# Side-chain requirements of a nanobody against CGI121

An asparagine just beyond the end of a helix stands out at this site on CGI121, a subunit of the EKC/KEOPS complex from Saccharomycetaceae. Both CDR2 and CDR3 of the starting nanobody reach it. All structures and binding effects described here are computed, not measured.

Target sequence: MVVSIIPQFPDIKVSLALFEQVKNAKEIRSKMSELSTSFAFIDPRLVCSGEQMYSAIYKTLIEVKYNKMRTRNLNSECVLCLSPTSNISDAFLKFGIKDDSSQLICLKFHTNTDDVDKEQLRTIMTSIVKGQEIEFNDDNLSRFYDEALIRKIYKLSDDFKPQDVNGLSRALVDAIQLRGV

Starting nanobody: DVQLVESGGGLVQPGGSLRLSCAASGRTSGLLVSGWFRQAPGKEREFVVAINFFGRTHDAVSLEGRFTISRDNAKNTVYLQINSLRPEDTAVYYCASAPVVRAGTVRNPDGYDYWGQGTLVTVSS

Folding the sequences together gives this model.
């Protein structure tokens, strides 16, 4: 589990956890109306890097700062901000976990001023997610992303041929940041 | 599960000042906008001022800048400073908050999920 502060938004903390061997994605999805105020559950097949993930986090905070929020909470707004399109239902369908997801990213925005108690938060997350927590980093994210799916959803040109994941990541950051311009 | 409690209302003379407080308790995580509304006897509830979590403010132009909102995120408290009080400012003042902030709804009571019970401000005539 990683807890980060975005420097431009010092009153906000973001926790990111990565799970593999998830057995209950269908159960989690059935409770999303209840859980979405606490967490976002993101499909790692569509996230190739921490840079991409933090780009969506940053865009979420910018959208909220300028009163452009379209969903009911910061966690859901970040799922929307990952998407290259502005359709809310489409973003949740594509970037949220699926009934058969065996990996997931668990994201939470913290808007209170209390320090994040990582052990308490991990206890809450593992009460919801039946799987194995692994470190949220680029090495582990690289194990799960699906480049063909990413290219389809972000509508990357067939001629675009990144040398490595860093090139792919930069293109996704551009798509996230340029949406709605 | 969110409770908002206003305080600081009372009787004041014209030209005076008041500072109202709105303390939030319960599940306050994720509240992104707070606002003040007021309702004079026989009138509809009207927008006074709002502030988002990042300090962006919106105020009613008709109030000529006499109403200043501030927030203390550490205390989960929003303040309303009212200066140069006039008899027409006599109203019940309501604090409101929501987890969603949109420019098109920040001035609309329907954009707010949680409401306090109000604090009365009376300006003597």
């Amino acid at each position: 589990m990683v807890v980060s502060i975005i420097p431009q938004f010092p009153d906000i903390k973001v926790s990111l956890a990565l799970f593999e061997q998830v057995k209950n994605a269908k159960e989690i999805r059935s409770k999303m109306s209840e859980l979405s105020t606490s967490f976002a559950f993101i499909d790692p097949r569509l996230v190739c890097s921490g840079e991409q993930m933090y780009s969506a986090i940053y865009k979420t905070l910018i959208e909220v700062k300028y009163n452009k929020m379209r969903t009911r909470n910061l966690n859901s707004e970040c799922v929307l901000c990952l998407s290259p399109t502005s359709n809310i239902s489409d973003a949740f369908l594509k970037f949220g976990i699926k009934d058969d997801s065996s990996q997931l990213i668990c994201l939470k925005f913290h808007t209170n001023t209390d320090d994040v108690d990582k052990e308490q938060l991990r206890t809450i997350m593992t009460s919801i997610v039946k799987g194995q927590e692994i470190e949220f980093n680029d090495d582990n994210l690289s194990r799960f992303y699906d480049e063909a799916l990413i290219r389809k959803i972000y509508k990357l040109s067939d001629d675009f041929k990144p040398q490595d994941v860093n090139g792919l990541s930069r293109a996704l950051v551009d798509a996230i940041q340029l949406r709605g311009v | 599960d969110v409770q908002l409690v206003e305080s600081g209302g009372g009787l004041v003379q014209p030209g005076g000042s008041l500072r109202l407080s709105c303390a939030a308790s319960g599940r306050t995580s994720g509240l992104l906008v707070s606002g003040w509304f007021r309702q004079a006897p026989g009138k509809e509830r009207e927008f006074v001022v709002a502030i988002n979590f990042f300090g962006r403010t919106h105020d009613a132009v008709s109030l000529e800048g006499r109403f200043t909102i501030s927030r203390d995120n550490a205390k989960n408290t929003v303040y309303l400073q009212i200066n140069s009080l006039r008899p027409e400012d006599t109203a019940v003042y309501y604090c409101a908050s929501a987890p969603v902030v949109r420019a098109g709804t920040v001035r609309n009571p329907d954009g707010y999920d949680y409401w306090g019970q109000g604090t009365l401000v009376t300006v003597s005539s």

Residues are numbered sequentially, without an antibody scheme, making this asparagine the target's N67. Each variant is built on, and compared with, the best design so far, called the parent.

## 1. F to D at position 54, D to E at position 113

Changing F to D at position 54 and D to E at position 113 sends predicted binding sharply down, with no reliable pose. In CDR2, F54 packs against target F9, I12, L61, V64 and K65, while D113 in CDR3 has no steady contact. A carboxylate probably suits this hydrophobic pocket poorly, though the changes are not separated.

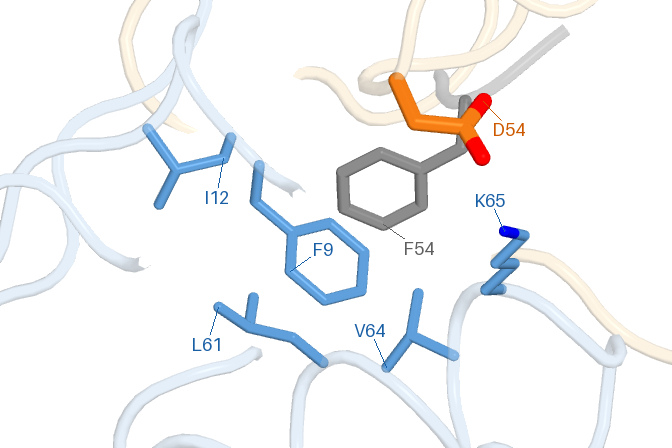
F to D at position 54 (old side chain gray, new orange) beside target F9, I12, L61, V64 and K65 (blue). Here and below, any dashes link polar atoms that lie close in one sampled model; only those that persist from model to model count as bonds in the text.

## 2. F to V at position 53, R to K at position 56

When F to V at position 53 and R to K at position 56 are introduced, the modelled complex is much weaker and its geometry uncertain. These CDR2 residues normally cover target D11, I12 and T111 (F53) and Y66 (R56). Both replacements lack a flat packing surface, so either could be responsible.

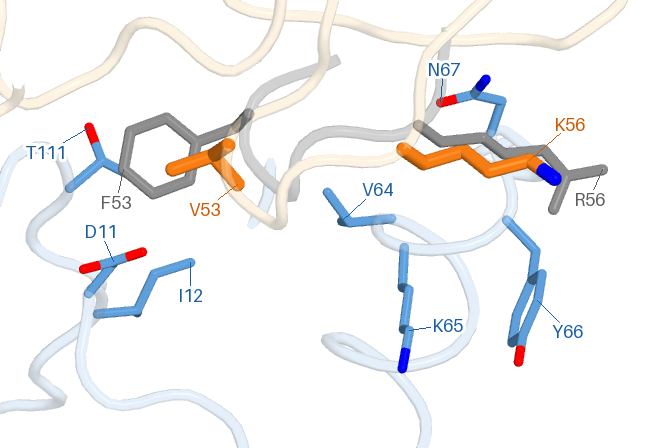
F to V at position 53 and R to K at position 56, near target D11, I12, Y66 and T111.

## 3. R to Y at position 102

With R to Y at position 102, the nanobody is predicted to bind far more weakly and cannot be placed confidently. R102, in CDR3, hydrogen-bonds to the backbone of target M69 and R70 and lies against R70. A single hydroxyl presumably cannot replace the guanidinium's donors.

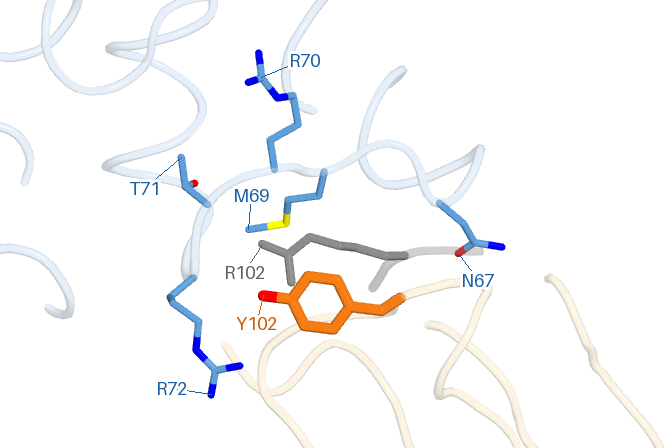
R to Y at position 102, near target M69, R70 and T71.

## 4. R to W at position 102

Swapped into the parent, R to W at position 102 severely impairs predicted binding. No dependable pose emerges. Indole offers packing surface, but probably lacks arginine's flexible reach toward the target's backbone carbonyls.

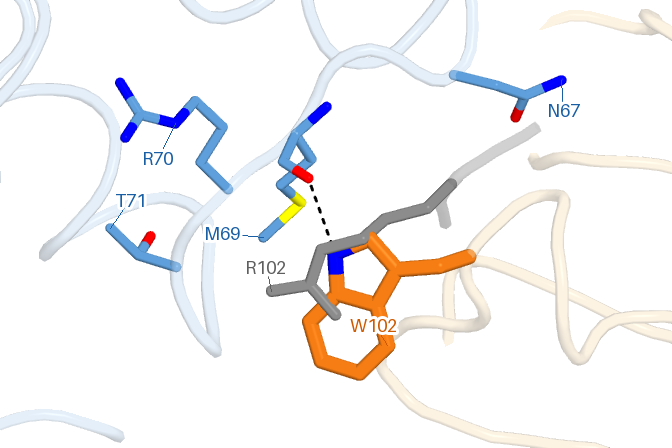
R to W at position 102, near target M69, R70 and T71.

## 5. G to L at position 30

If G becomes L at position 30, predicted binding goes down and the pose becomes doubtful. This CDR1 glycine bonds through its backbone to target T111. A side chain may crowd that approach or disfavor the loop's conformation.

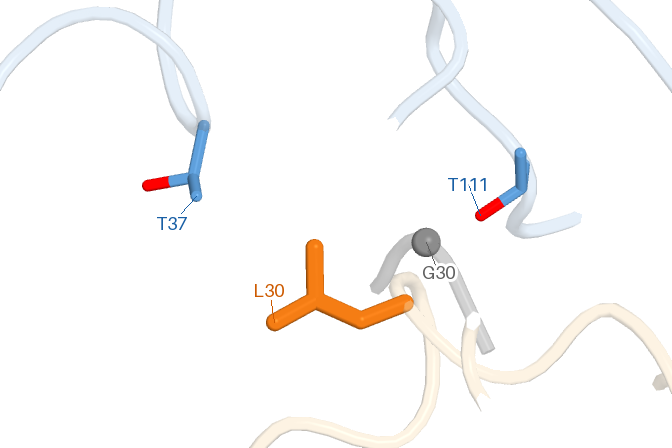
G to L at position 30, near target T37 and T111.

## 6. F to L at position 53, R to Q at position 102

When F to L at position 53 accompanies R to Q at position 102, the computed complex is far weaker, with no settled arrangement. Leucine removes the ring lying on target I12, and glutamine is shorter than the arginine that reaches the M69–R70 backbone. Their shares of the loss are unknown.

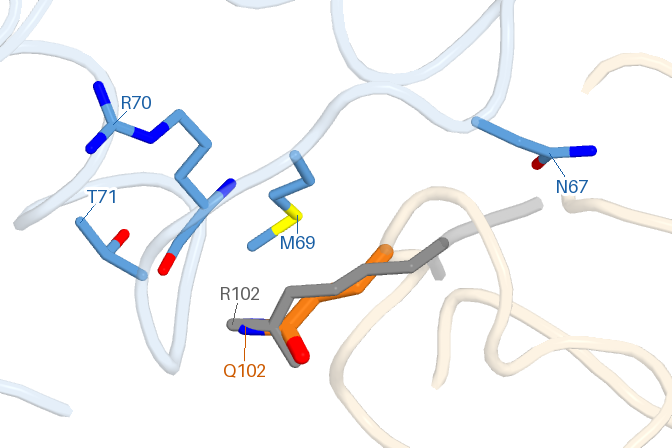
R to Q at position 102, near target M69, R70 and T71.

## 7. H to N at position 58

With H to N at position 58, the nanobody is predicted to bind more strongly, and this variant becomes the parent. H58, in CDR2, hydrogen-bonds to target N67, whereas N58 only grazes it. The contacts do not explain the gain.

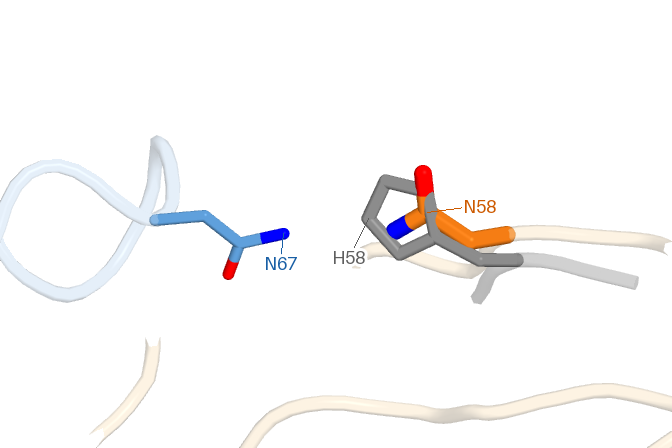
H to N at position 58, beside target N67.

## 8. V to E at position 101

Placed in the new parent, V to E at position 101 greatly impairs predicted binding and leaves the pose unresolved. V101, in CDR3, packs against target N67 and M69 and pairs backbone to backbone with M69. Glutamate likely brings an uncompensated charge into this close contact.

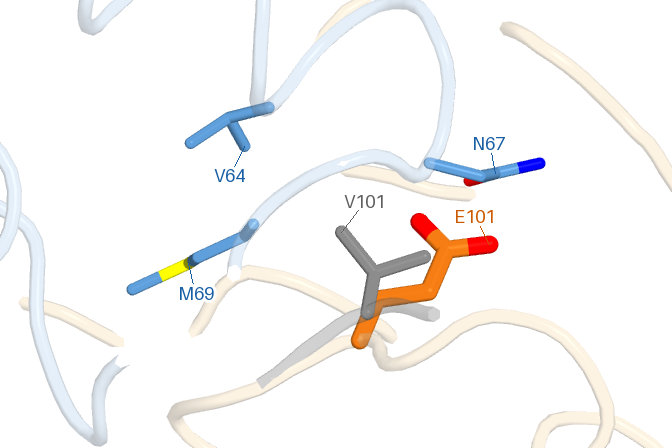
V to E at position 101, near target V64, N67 and M69.

## 9. F to H at position 54

If F becomes H at position 54, predicted binding falls steeply, and no trustworthy pose remains. Histidine keeps an aromatic ring, but is probably too small and polar for the pocket around target I12, L61 and V64.

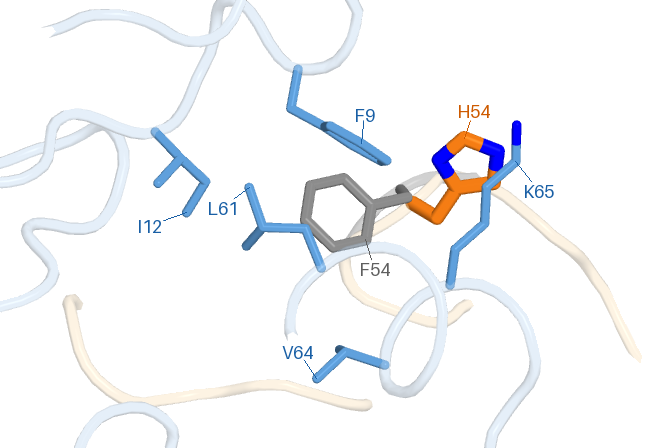
F to H at position 54, laid onto the parent's pose beside target F9, I12, L61, V64 and K65.

## 10. L to V at position 32, V to I at position 106

When L to V at position 32 and V to I at position 106 are introduced, the modelled complex is much tighter, and both are carried forward. In CDR1, V32 keeps leucine's contacts with target V64 and L74 but gives up M69, against which binder V100 now packs. In CDR3, I106 brushes target N67, where valine had no steady contact.

Binder S29 and L31 also gain hydrogen bonds, to the backbone of target F109 and to T111 respectively. The smaller valine may let CDR1 settle closer, but neither change is tested alone.

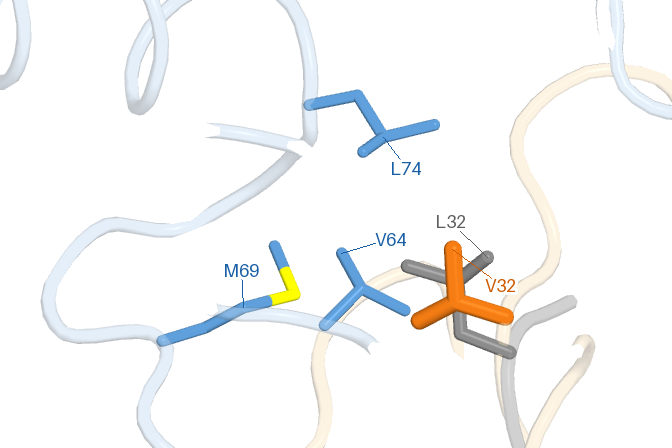
L to V at position 32, beside target V64, M69 and L74.

## 11. F to R at position 54

With F to R at position 54, the nanobody is expected to bind far more weakly, without a credible pose. The target's pocket seems no more receptive to a positive side chain than to the polar ones already tried.

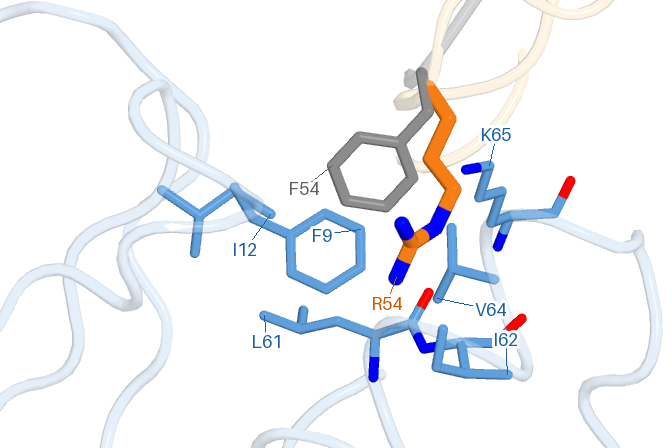
F to R at position 54, laid onto the parent's pose beside target F9, I12, L61, V64 and K65.

## 12. S to D at position 29

Swapped into the parent, S to D at position 29 boosts predicted binding and is retained. In CDR1, serine bonds to the backbone of target F109 and T111. Aspartate instead packs on H110 and bonds to the T111 and N112 backbone and the T111 side chain. Binder T28 gains a bond to N112, while L31 loses its bond to T111. A larger polar group plausibly engages this loop more fully.

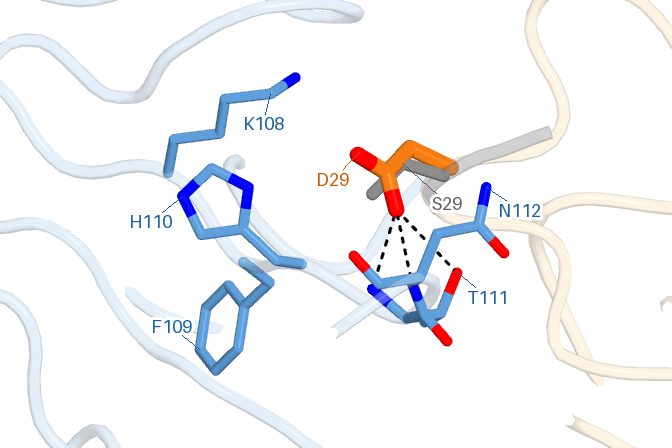
S to D at position 29, beside target F109, H110, T111 and N112.

## 13. N to L at position 52

If N becomes L at position 52, predicted binding drops heavily and the placement is unreliable. N52, in CDR2, hydrogen-bonds to the backbone of target V64 and K65 and to N67. Leucine has a similar shape but would leave these partners unsatisfied.

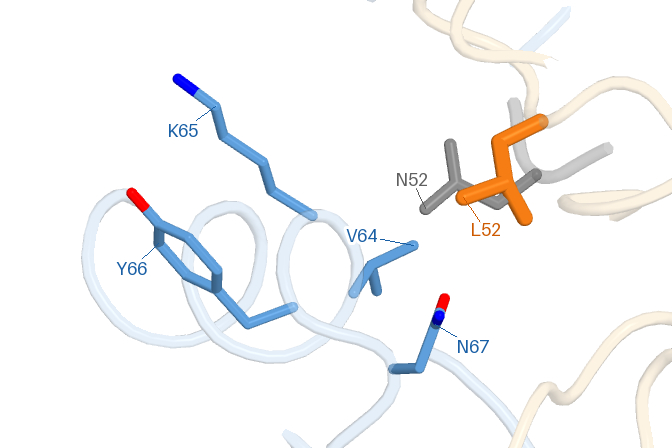
N to L at position 52, near target V64, K65 and N67.

## 14. D to N at position 29

When D to N at position 29 is introduced, the computed complex is about as tight as before, and the parent stands. Asparagine keeps the bonds to target T111 and trades the H110 and N112 contacts for the F109 backbone. Binder T28 loses its bond to N112. Hydrogen bonding to T111 therefore appears to matter more than charge.

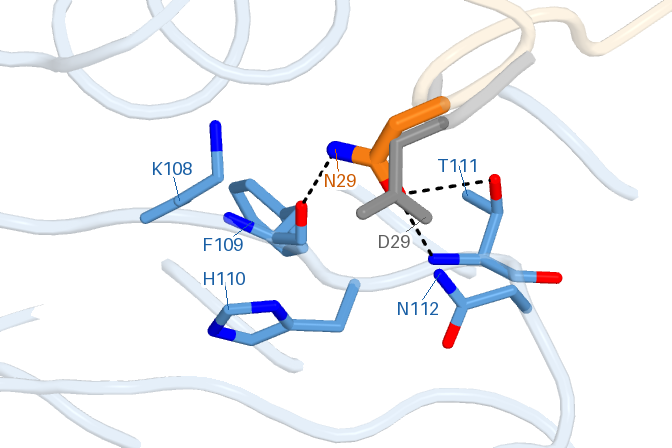
D to N at position 29, beside target F109, H110, T111 and N112.

## 15. F to Y at position 53

With F to Y at position 53, the nanobody is predicted to bind more weakly. Tyrosine preserves the packing on target D11, I12 and T111 and adds bonds to the D11 and T111 backbone, but binder T28 loses its bond to N112. The new bonds may not repay the cost of desolvating the hydroxyl.

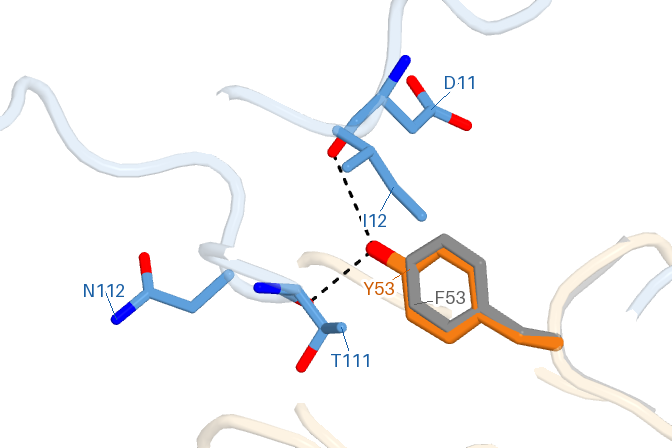
F to Y at position 53, beside target D11, I12, T111 and N112.

## 16. F to W at position 54

Introduced into the parent, F to W at position 54 strongly impairs predicted binding, leaving no convincing pose. Tryptophan is hydrophobic but bulkier, which suggests that the target's pocket selects for size as well as polarity.

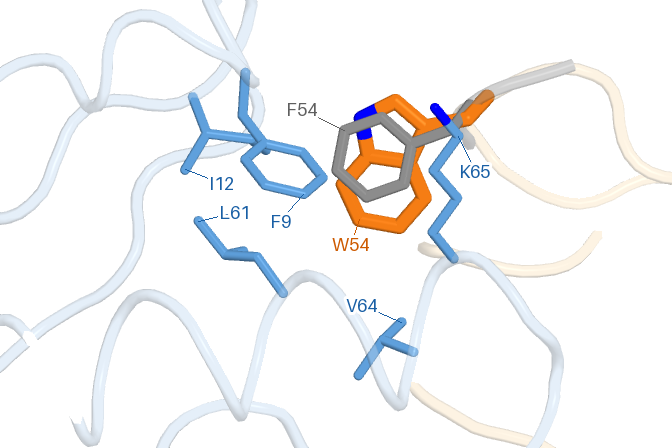
F to W at position 54, beside target F9, I12, L61, V64 and K65.

## 17. N to D at position 52

If N becomes D at position 52, predicted binding goes far down and the pose is indeterminate. Aspartate, like leucine, lacks the amide donor that probably serves the carbonyls of target V64 and K65.

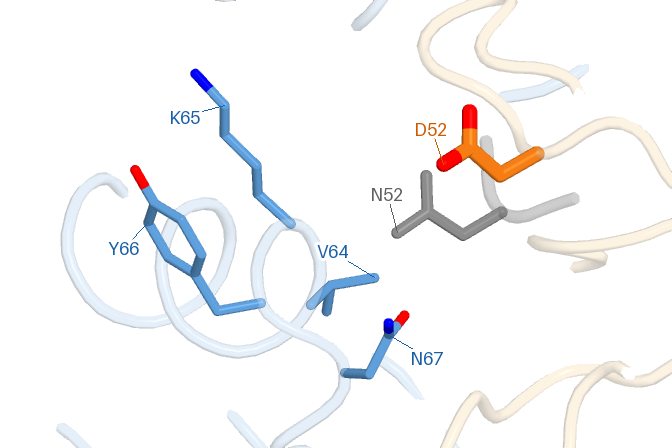
N to D at position 52, near target V64, K65 and N67.

## What the target wants from a binder

Variant 12 is the best design overall, carrying S to D at position 29, L to V at 32, H to N at 58 and V to I at 106. Its modelled interface is confident, and its predicted binding far exceeds that of the start.

Final nanobody: DVQLVESGGGLVQPGGSLRLSCAASGRTDGLVVSGWFRQAPGKEREFVVAINFFGRTNDAVSLEGRFTISRDNAKNTVYLQINSLRPEDTAVYYCASAPVVRAGTIRNPDGYDYWGQGTLVTVSS

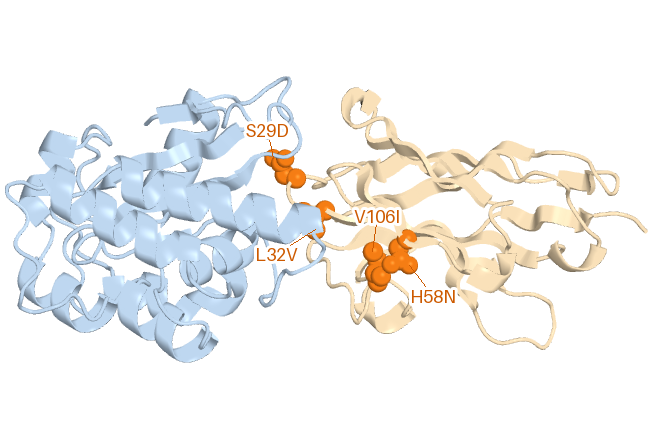
The final complex, with the target pale blue, the nanobody pale orange and the changed side chains as orange spheres.

The predictions favor phenylalanine at binder position 54, in the pocket formed by target F9, I12, L61, V64 and K65, and another at 53 without an added hydroxyl. They favor hydrogen-bond donors where the target exposes backbone: asparagine at 52 for the helix end, and arginine at 102 for the M69–T71 loop. A compact nonpolar valine at 101 suits the contact with target M69.

In CDR1, the models prefer aspartate or asparagine at 29 and glycine at 30, both facing target T111. Valine at 32 and isoleucine at 106 are supported only as a pair, and asparagine at 58 helps for no evident reason. The predictions argue against charge at 52, 54 or 101, aromatic rings at 102, and extra bulk at 30 or 54.